# An antibody Fv against a biotin carboxyl carrier protein

A loop lysine, cupped by acidic heavy-chain residues in the starting model, was the most distinctive feature of the site. The target was the biotin carboxyl carrier protein of acetyl-CoA carboxylase from an Erysipelotrichia bacterium. All structures and outcomes here reflect a model's predictions, and none was measured in a laboratory.

Target: MKIYKIKVNGKYYEVEVSAVDEVVAEIKAETKKVENVVSQGDNVILAPIAGKVLEVKVNVGDMVKKGQTVAIIEAMKLENEIQSAFAGQVSAINIKKGDDVKNKDELIVLK

Starting Fv: VH: EVQLEQSGAELMKPGASVKISCKATGYDITLYRMEWIKQRPGHSLEWIGEIDPENGAIYYNEKVKGKVTFTADASSNTAYMQLSSLTSEDSAVYYCARGNKSLGYWGQGTTLTVSS VL: DIELTQSPATLSVTPGDSVSLSCRASQSVDNNLHWYQQKSHESPRLLIKYASILESGIPSRFSGSGSGTDFTLSINSVETEDFGVYFCQQSRSDTITFGGGTKLDIK

Numbering is sequential along each chain rather than by an antibody scheme. The heavy chain faced the charged target loop from Lys102 to Asp105, which included that lysine, Lys104. The light chain covered target Ser91 to Lys96 and reached Asp42, Asp99, Glu106 and Val109. Each step was built on the running best and compared with it.

## The lysine loop and the light-chain edge

Step 1 combined heavy-chain N100I with light-chain I53N and was predicted to destabilize the complex severely. Heavy-chain Asn100 had lain against target Lys104 and hydrogen-bonded to its backbone, while light-chain Ile53 had rested on target Ser91, Ala92 and Val109. No reliable pose emerged. Either the lost amide or the lost hydrophobic contact could have been responsible.

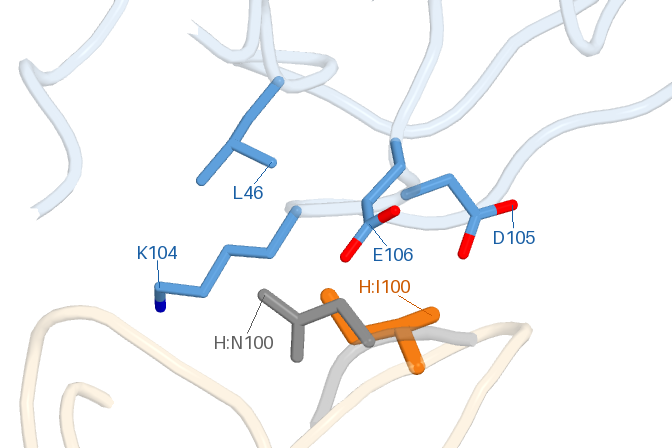
Heavy-chain N100I is shown near target Lys104, Asp105 and Glu106, with the old side chain gray, the new one orange and target residues blue. Each close-up shows one of several predicted models, with close polar atoms joined by dashes; the text follows the consensus of the predictions, so the two can differ.

In step 2, light-chain R92K was predicted to be harmless but no help. Like arginine, lysine formed a salt bridge with target Asp99 while sitting near the like charge of target Lys96. Light-chain Asp30 also came close to target Asp99. The starting design remained the running best.

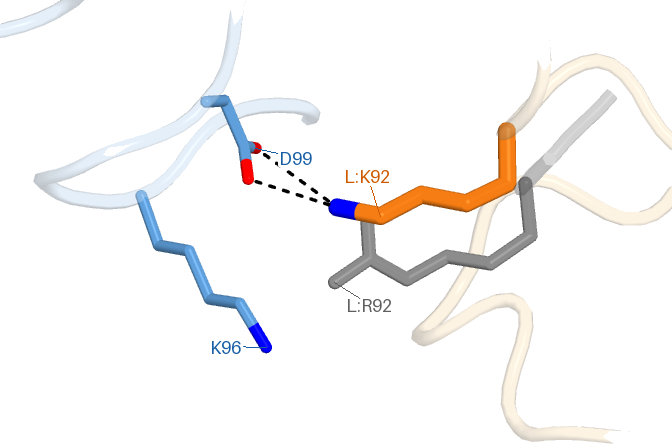
Light-chain R92K is shown with target Lys96 and Asp99.

Heavy-chain Y27R and light-chain D30E, paired in step 3, were predicted to be harmful. Heavy-chain position 27 had no consistent target contact with either residue, and light-chain Glu30 kept the salt bridge to target Lys96. The contacts did not explain the loss.

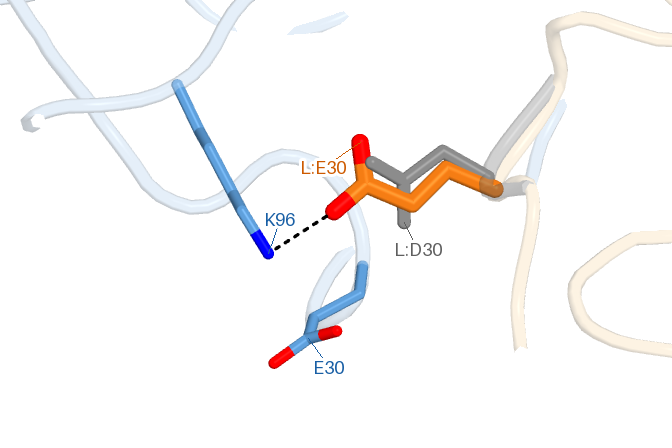
Light-chain D30E is shown with target Glu30 and Lys96, the old binder laid onto the new pose.

Step 4 introduced heavy-chain S102R and light-chain N31R, which together were predicted to destabilize the complex. Where serine had only grazed target Glu106, heavy-chain Arg102 packed against it and formed salt bridges with it and target Asp42. Light-chain Arg31, however, lost the asparagine's hydrogen bonds to target Asn94 and the Ile93 backbone. Heavy-chain Thr30 also released target Lys104, and light-chain Ile53 left target Val109. The new charge pairs apparently could not offset these losses.

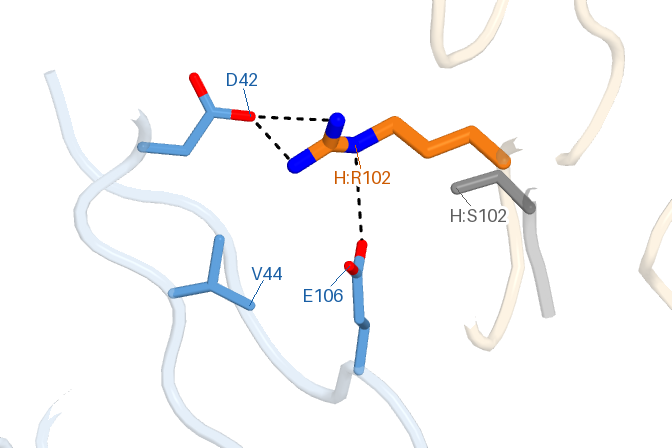
Heavy-chain S102R is shown with target Asp42, Val44 and Glu106.

For step 5, heavy-chain Y59L with light-chain D30S, the prediction was strongly harmful. The variant could not be placed with confidence. It gave up both the ring of heavy-chain Tyr59, which had lain against target Lys102, and the light-chain carboxylate paired with target Lys96. Their separate costs were unresolved.

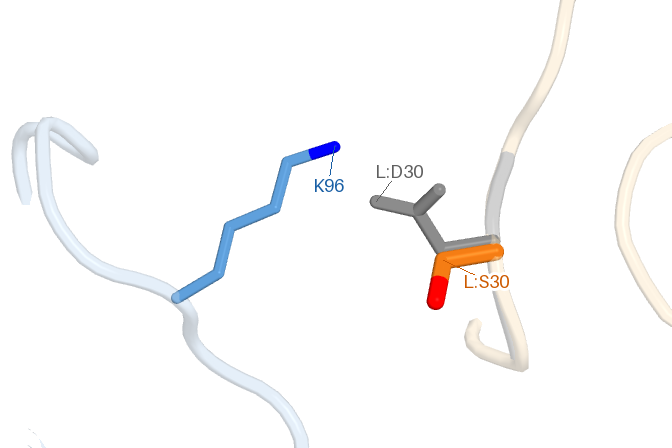
Light-chain D30S is shown with target Lys96, the variant laid onto the earlier design's pose.

Heavy-chain N100L, alone in step 6, was predicted to destabilize the complex greatly. Again no dependable pose was found. Leucine is close to asparagine in size but, like the isoleucine of step 1, cannot hydrogen-bond through its side chain. This suggested that the polar contact with the backbone of target Lys104 mattered.

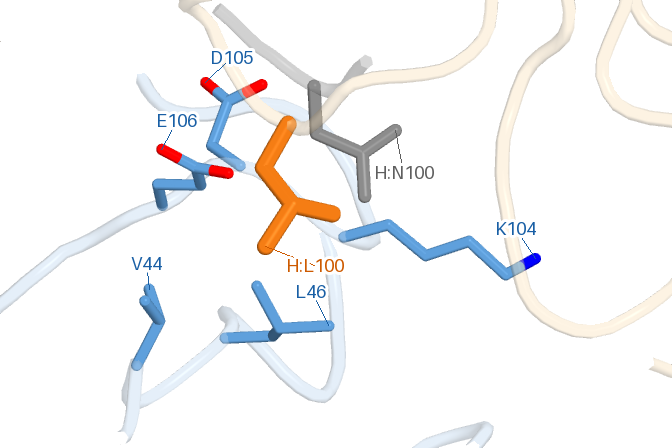
Heavy-chain N100L is shown near target Lys104, Asp105 and Glu106, the variant laid onto the earlier design's pose.

Step 7 made heavy-chain L31G and R33Y, a pair predicted to be very harmful. Heavy-chain Leu31 had only brushed target Lys104. Heavy-chain Arg33 had packed against target Lys102 despite their like charges, hydrogen-bonded to the Asn103 backbone and formed a salt bridge with Asp105. Losing the arginine was the likelier reason that no clear pose remained, although glycine could also have loosened CDR-H1.

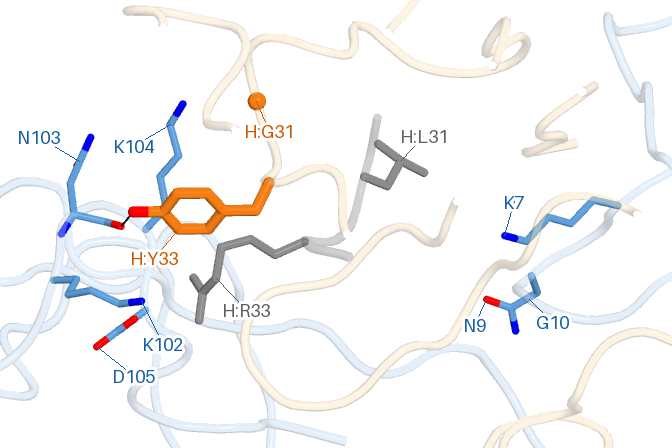
Heavy-chain R33Y and L31G are shown with target residues including Lys102, Asn103, Lys104 and Asp105.

## Around target Asn94 and Asp99

In step 8, heavy-chain K101R was predicted to stabilize the complex, and it entered the running best. Arginine retained lysine's packing and salt bridge with target Asp105 and added a hydrogen bond to the backbone of target Asn94. Its broad guanidinium group plausibly let it serve both partners.

Elsewhere, light-chain Asn32 gained a hydrogen bond to that same backbone, and target Lys102 gained packing from heavy-chain Glu50 and a backbone hydrogen bond with light-chain Asp94. Light-chain Lys49, Tyr50 and Ile53 lost, respectively, a salt bridge to target Asp42, a hydrogen bond to Asn94 and packing on Ser91.

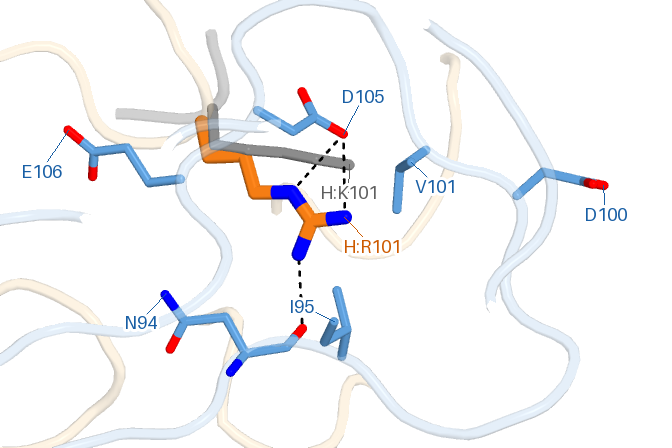
Heavy-chain K101R is shown with target residues including Asn94, Asp105 and Glu106.

Light-chain R92Y, in step 9, was predicted to leave stability about unchanged and was not kept. Tyrosine hydrogen-bonded to target Lys96 and Asp99, and in a shifted pose light-chain Lys49 regained target Asp42. Giving up an attraction and a repulsion together may have been an even trade.

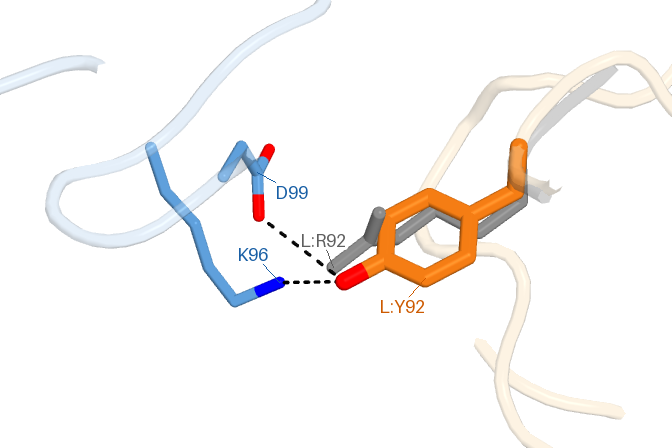
Light-chain R92Y is shown with target Lys96 and Asp99.

Step 10 joined heavy-chain S102Y to light-chain N31Q and was predicted to be severely destabilizing. The model settled on no trustworthy pose. A bulky ring beside target Glu106 may have fitted poorly, or the longer glutamine may have missed the hydrogen bonds to target Ile93 and Asn94. As in step 4, the two positions could not be separated.

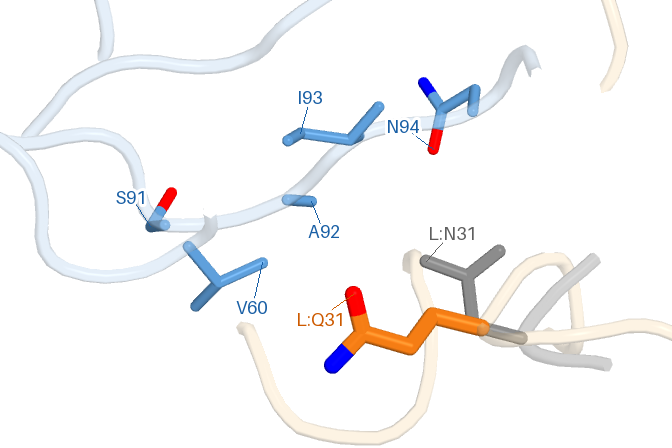
Light-chain N31Q is shown with target residues including Ala92, Ile93 and Asn94.

Great harm was predicted for step 11, heavy-chain Y32R with light-chain Y50F. Heavy-chain Tyr32 had scarcely reached target Lys104, whereas light-chain Tyr50 had packed against target Asn94, Glu106 and Val109 and hydrogen-bonded to Glu106. The pose became uncertain, perhaps through loss of that hydroxyl, the new positive charge near target Lys104, or both.

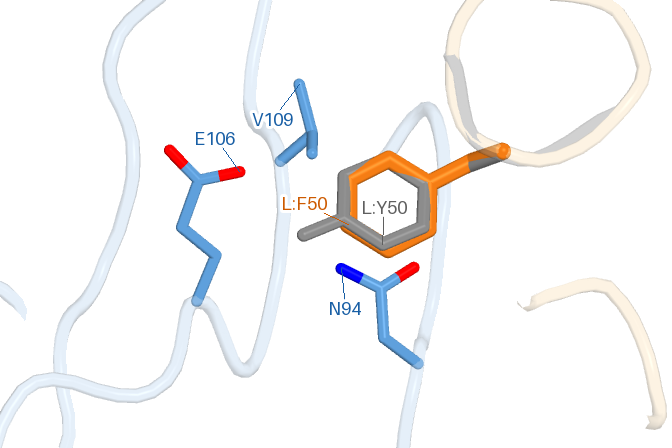
Light-chain Y50F is shown with target Asn94, Glu106 and Val109, the variant laid onto the earlier design's pose.

Step 12 combined heavy-chain A57V with light-chain R92K and was predicted to be helpful, so both were carried forward. Heavy-chain position 57 made no lasting target contact before or after, and light-chain Lys92 kept the salt bridge to target Asp99. The pose shifted, restoring the salt bridge between light-chain Lys49 and target Asp42 and bringing light-chain Asp30 near target Asp99. R92K alone had been neutral in step 2, hinting at a role for the valine, but the background had since changed.

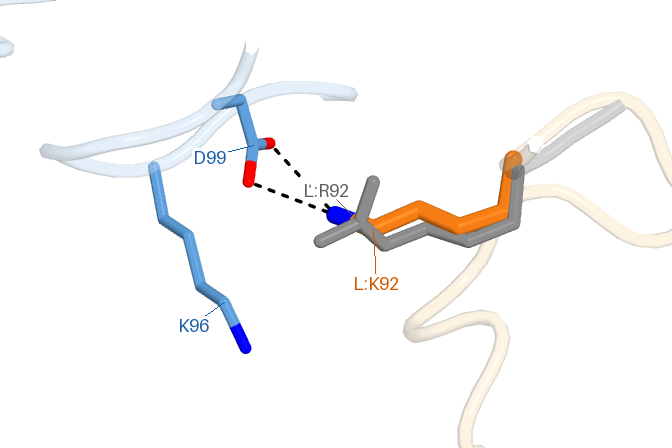
Light-chain R92K is shown with target Lys96 and Asp99, the old binder laid onto the new pose.

## The heavy-chain loops and the light-chain rim

Heavy-chain L103F, in step 13, was predicted to destabilize the complex. Neither residue steadily touched the target, but the pose moved. Heavy-chain Ser102 lost the hydrogen bond it had by then formed with target Glu106, and light-chain Lys49 lost target Asp42. The larger ring may have displaced CDR-H3.

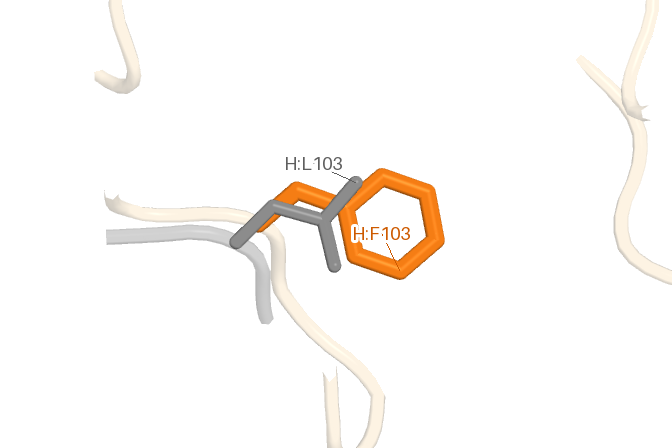
Heavy-chain L103F is shown, with no target residue close enough to draw.

In step 14, heavy-chain S102H was predicted to be harmful. Histidine kept the hydrogen bond to target Glu106 and added packing against it, with a shift in pose. The contacts alone did not account for the result, but together with the arginine and tyrosine variants it suggested a preference for a small residue.

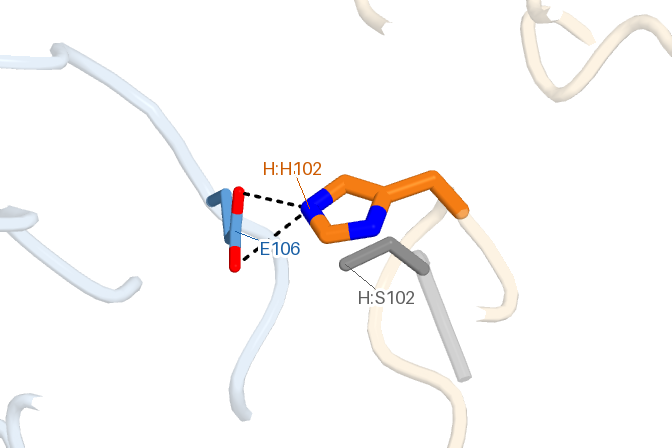
Heavy-chain S102H is shown with target Glu106.

Step 15, heavy-chain I29F with G104S, was predicted to stabilize the complex and became the running best. Neither position contacted the target consistently. As the pose adjusted, heavy-chain Asn100 gained a backbone-to-backbone hydrogen bond with target Glu106, while heavy-chain Thr30 lost its bond to target Lys104. Phenylalanine may have supported CDR-H1, or serine may have stiffened CDR-H3, but neither was tested alone.

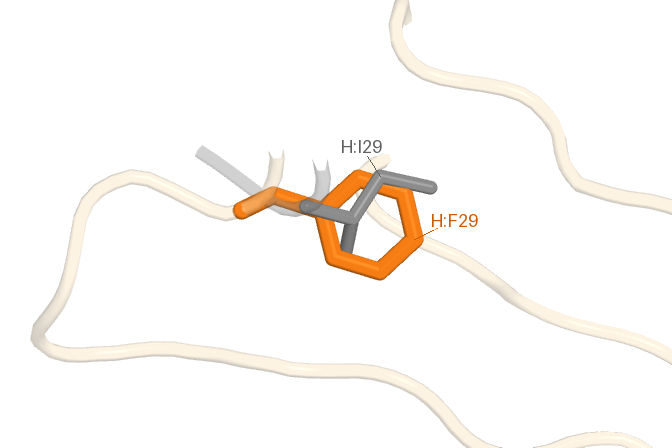
Heavy-chain I29F is shown, with no target residue near enough to draw.

Light-chain D94A, in step 16, was predicted to be harmless, without enough benefit to be kept. Alanine lost the packing against target Lys102 but preserved the backbone hydrogen bond, so the aspartate side chain appeared dispensable. In the shifted pose, heavy-chain Leu31 met target Val37 and light-chain Glu55 approached the like-charged target Asp42.

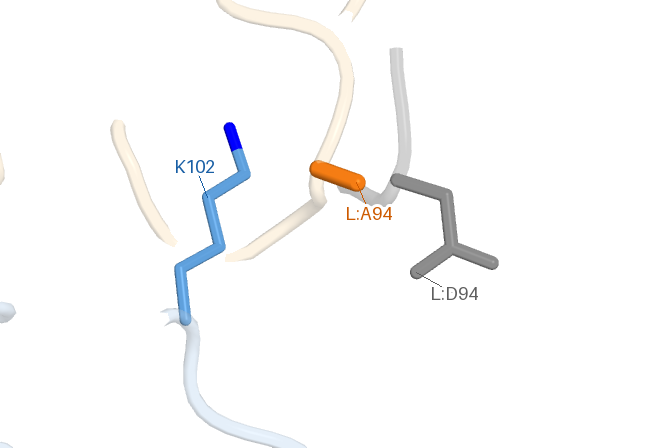
Light-chain D94A is shown with target Lys102.

Step 17 paired light-chain D30E with K92R and was predicted to be destabilizing. The pose shifted, but both positions kept their contacts with target Lys96 and Asp99, leaving the decline unexplained. D30E had also featured in the harmful step 3, which cast suspicion on the longer acid without isolating it.

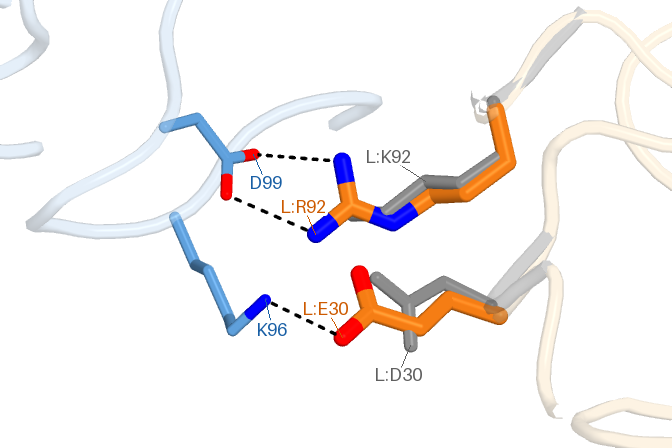
Light-chain D30E and K92R are shown with target Lys96 and Asp99, the old binder laid onto the new pose.

## The resulting interface

The overall best design came from step 15. It carried heavy-chain I29F, A57V, K101R and G104S and light-chain R92K. Its interface was modelled with confidence, and it was predicted to form a much more stable complex than the starting design.

Final Fv: VH: EVQLEQSGAELMKPGASVKISCKATGYDFTLYRMEWIKQRPGHSLEWIGEIDPENGVIYYNEKVKGKVTFTADASSNTAYMQLSSLTSEDSAVYYCARGNRSLSYWGQGTTLTVSS VL: DIELTQSPATLSVTPGDSVSLSCRASQSVDNNLHWYQQKSHESPRLLIKYASILESGIPSRFSGSGSGTDFTLSINSVETEDFGVYFCQQSKSDTITFGGGTKLDIK

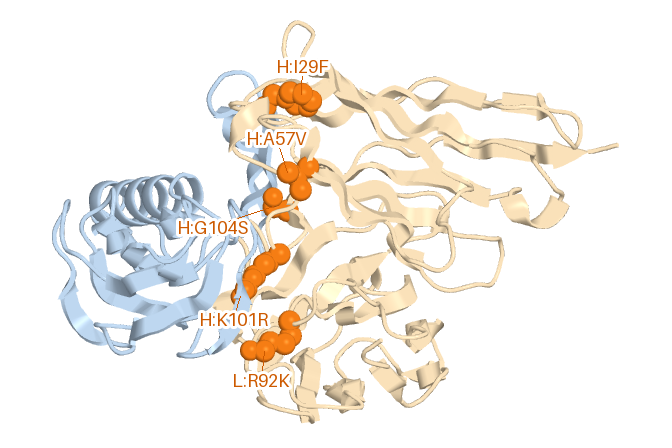
The whole final complex is shown with the target pale blue, the binder pale orange and side chains that differ from the start as orange spheres.

## What the target asked of a binder

The predictions favored complementary charges and hydrogen bonds to the target's backbone. In the heavy chain, Glu50 and Tyr59 met target Lys102, and the acids Asp52 and Glu54 held target Lys104, although these acids were never varied. Heavy-chain Arg33 and Arg101 each paired with target Asp105 while also bonding to the backbone. The best-supported preferences were in CDR-H3: asparagine at 100, arginine over lysine at 101, serine at 102 and leucine over phenylalanine at 103.

In the light chain, the favored designs kept Asp30 against target Lys96, Asn31 against Ile93 and Asn94, Tyr50 against Glu106, and hydrophobic Ile53 on Ala92 and Val109. These residues were changed only in pairs, so their individual importance remained uncertain. Light-chain position 92 accepted arginine, lysine or tyrosine, and position 94 tolerated alanine.

The predictions argued against aliphatic residues at heavy-chain 100, added bulk at heavy-chain 102 or 103, and trading existing hydrogen bonds for new salt bridges. They also favored attention to residues just behind the interface, where changes accompanied both gains and losses without steadily touching the target.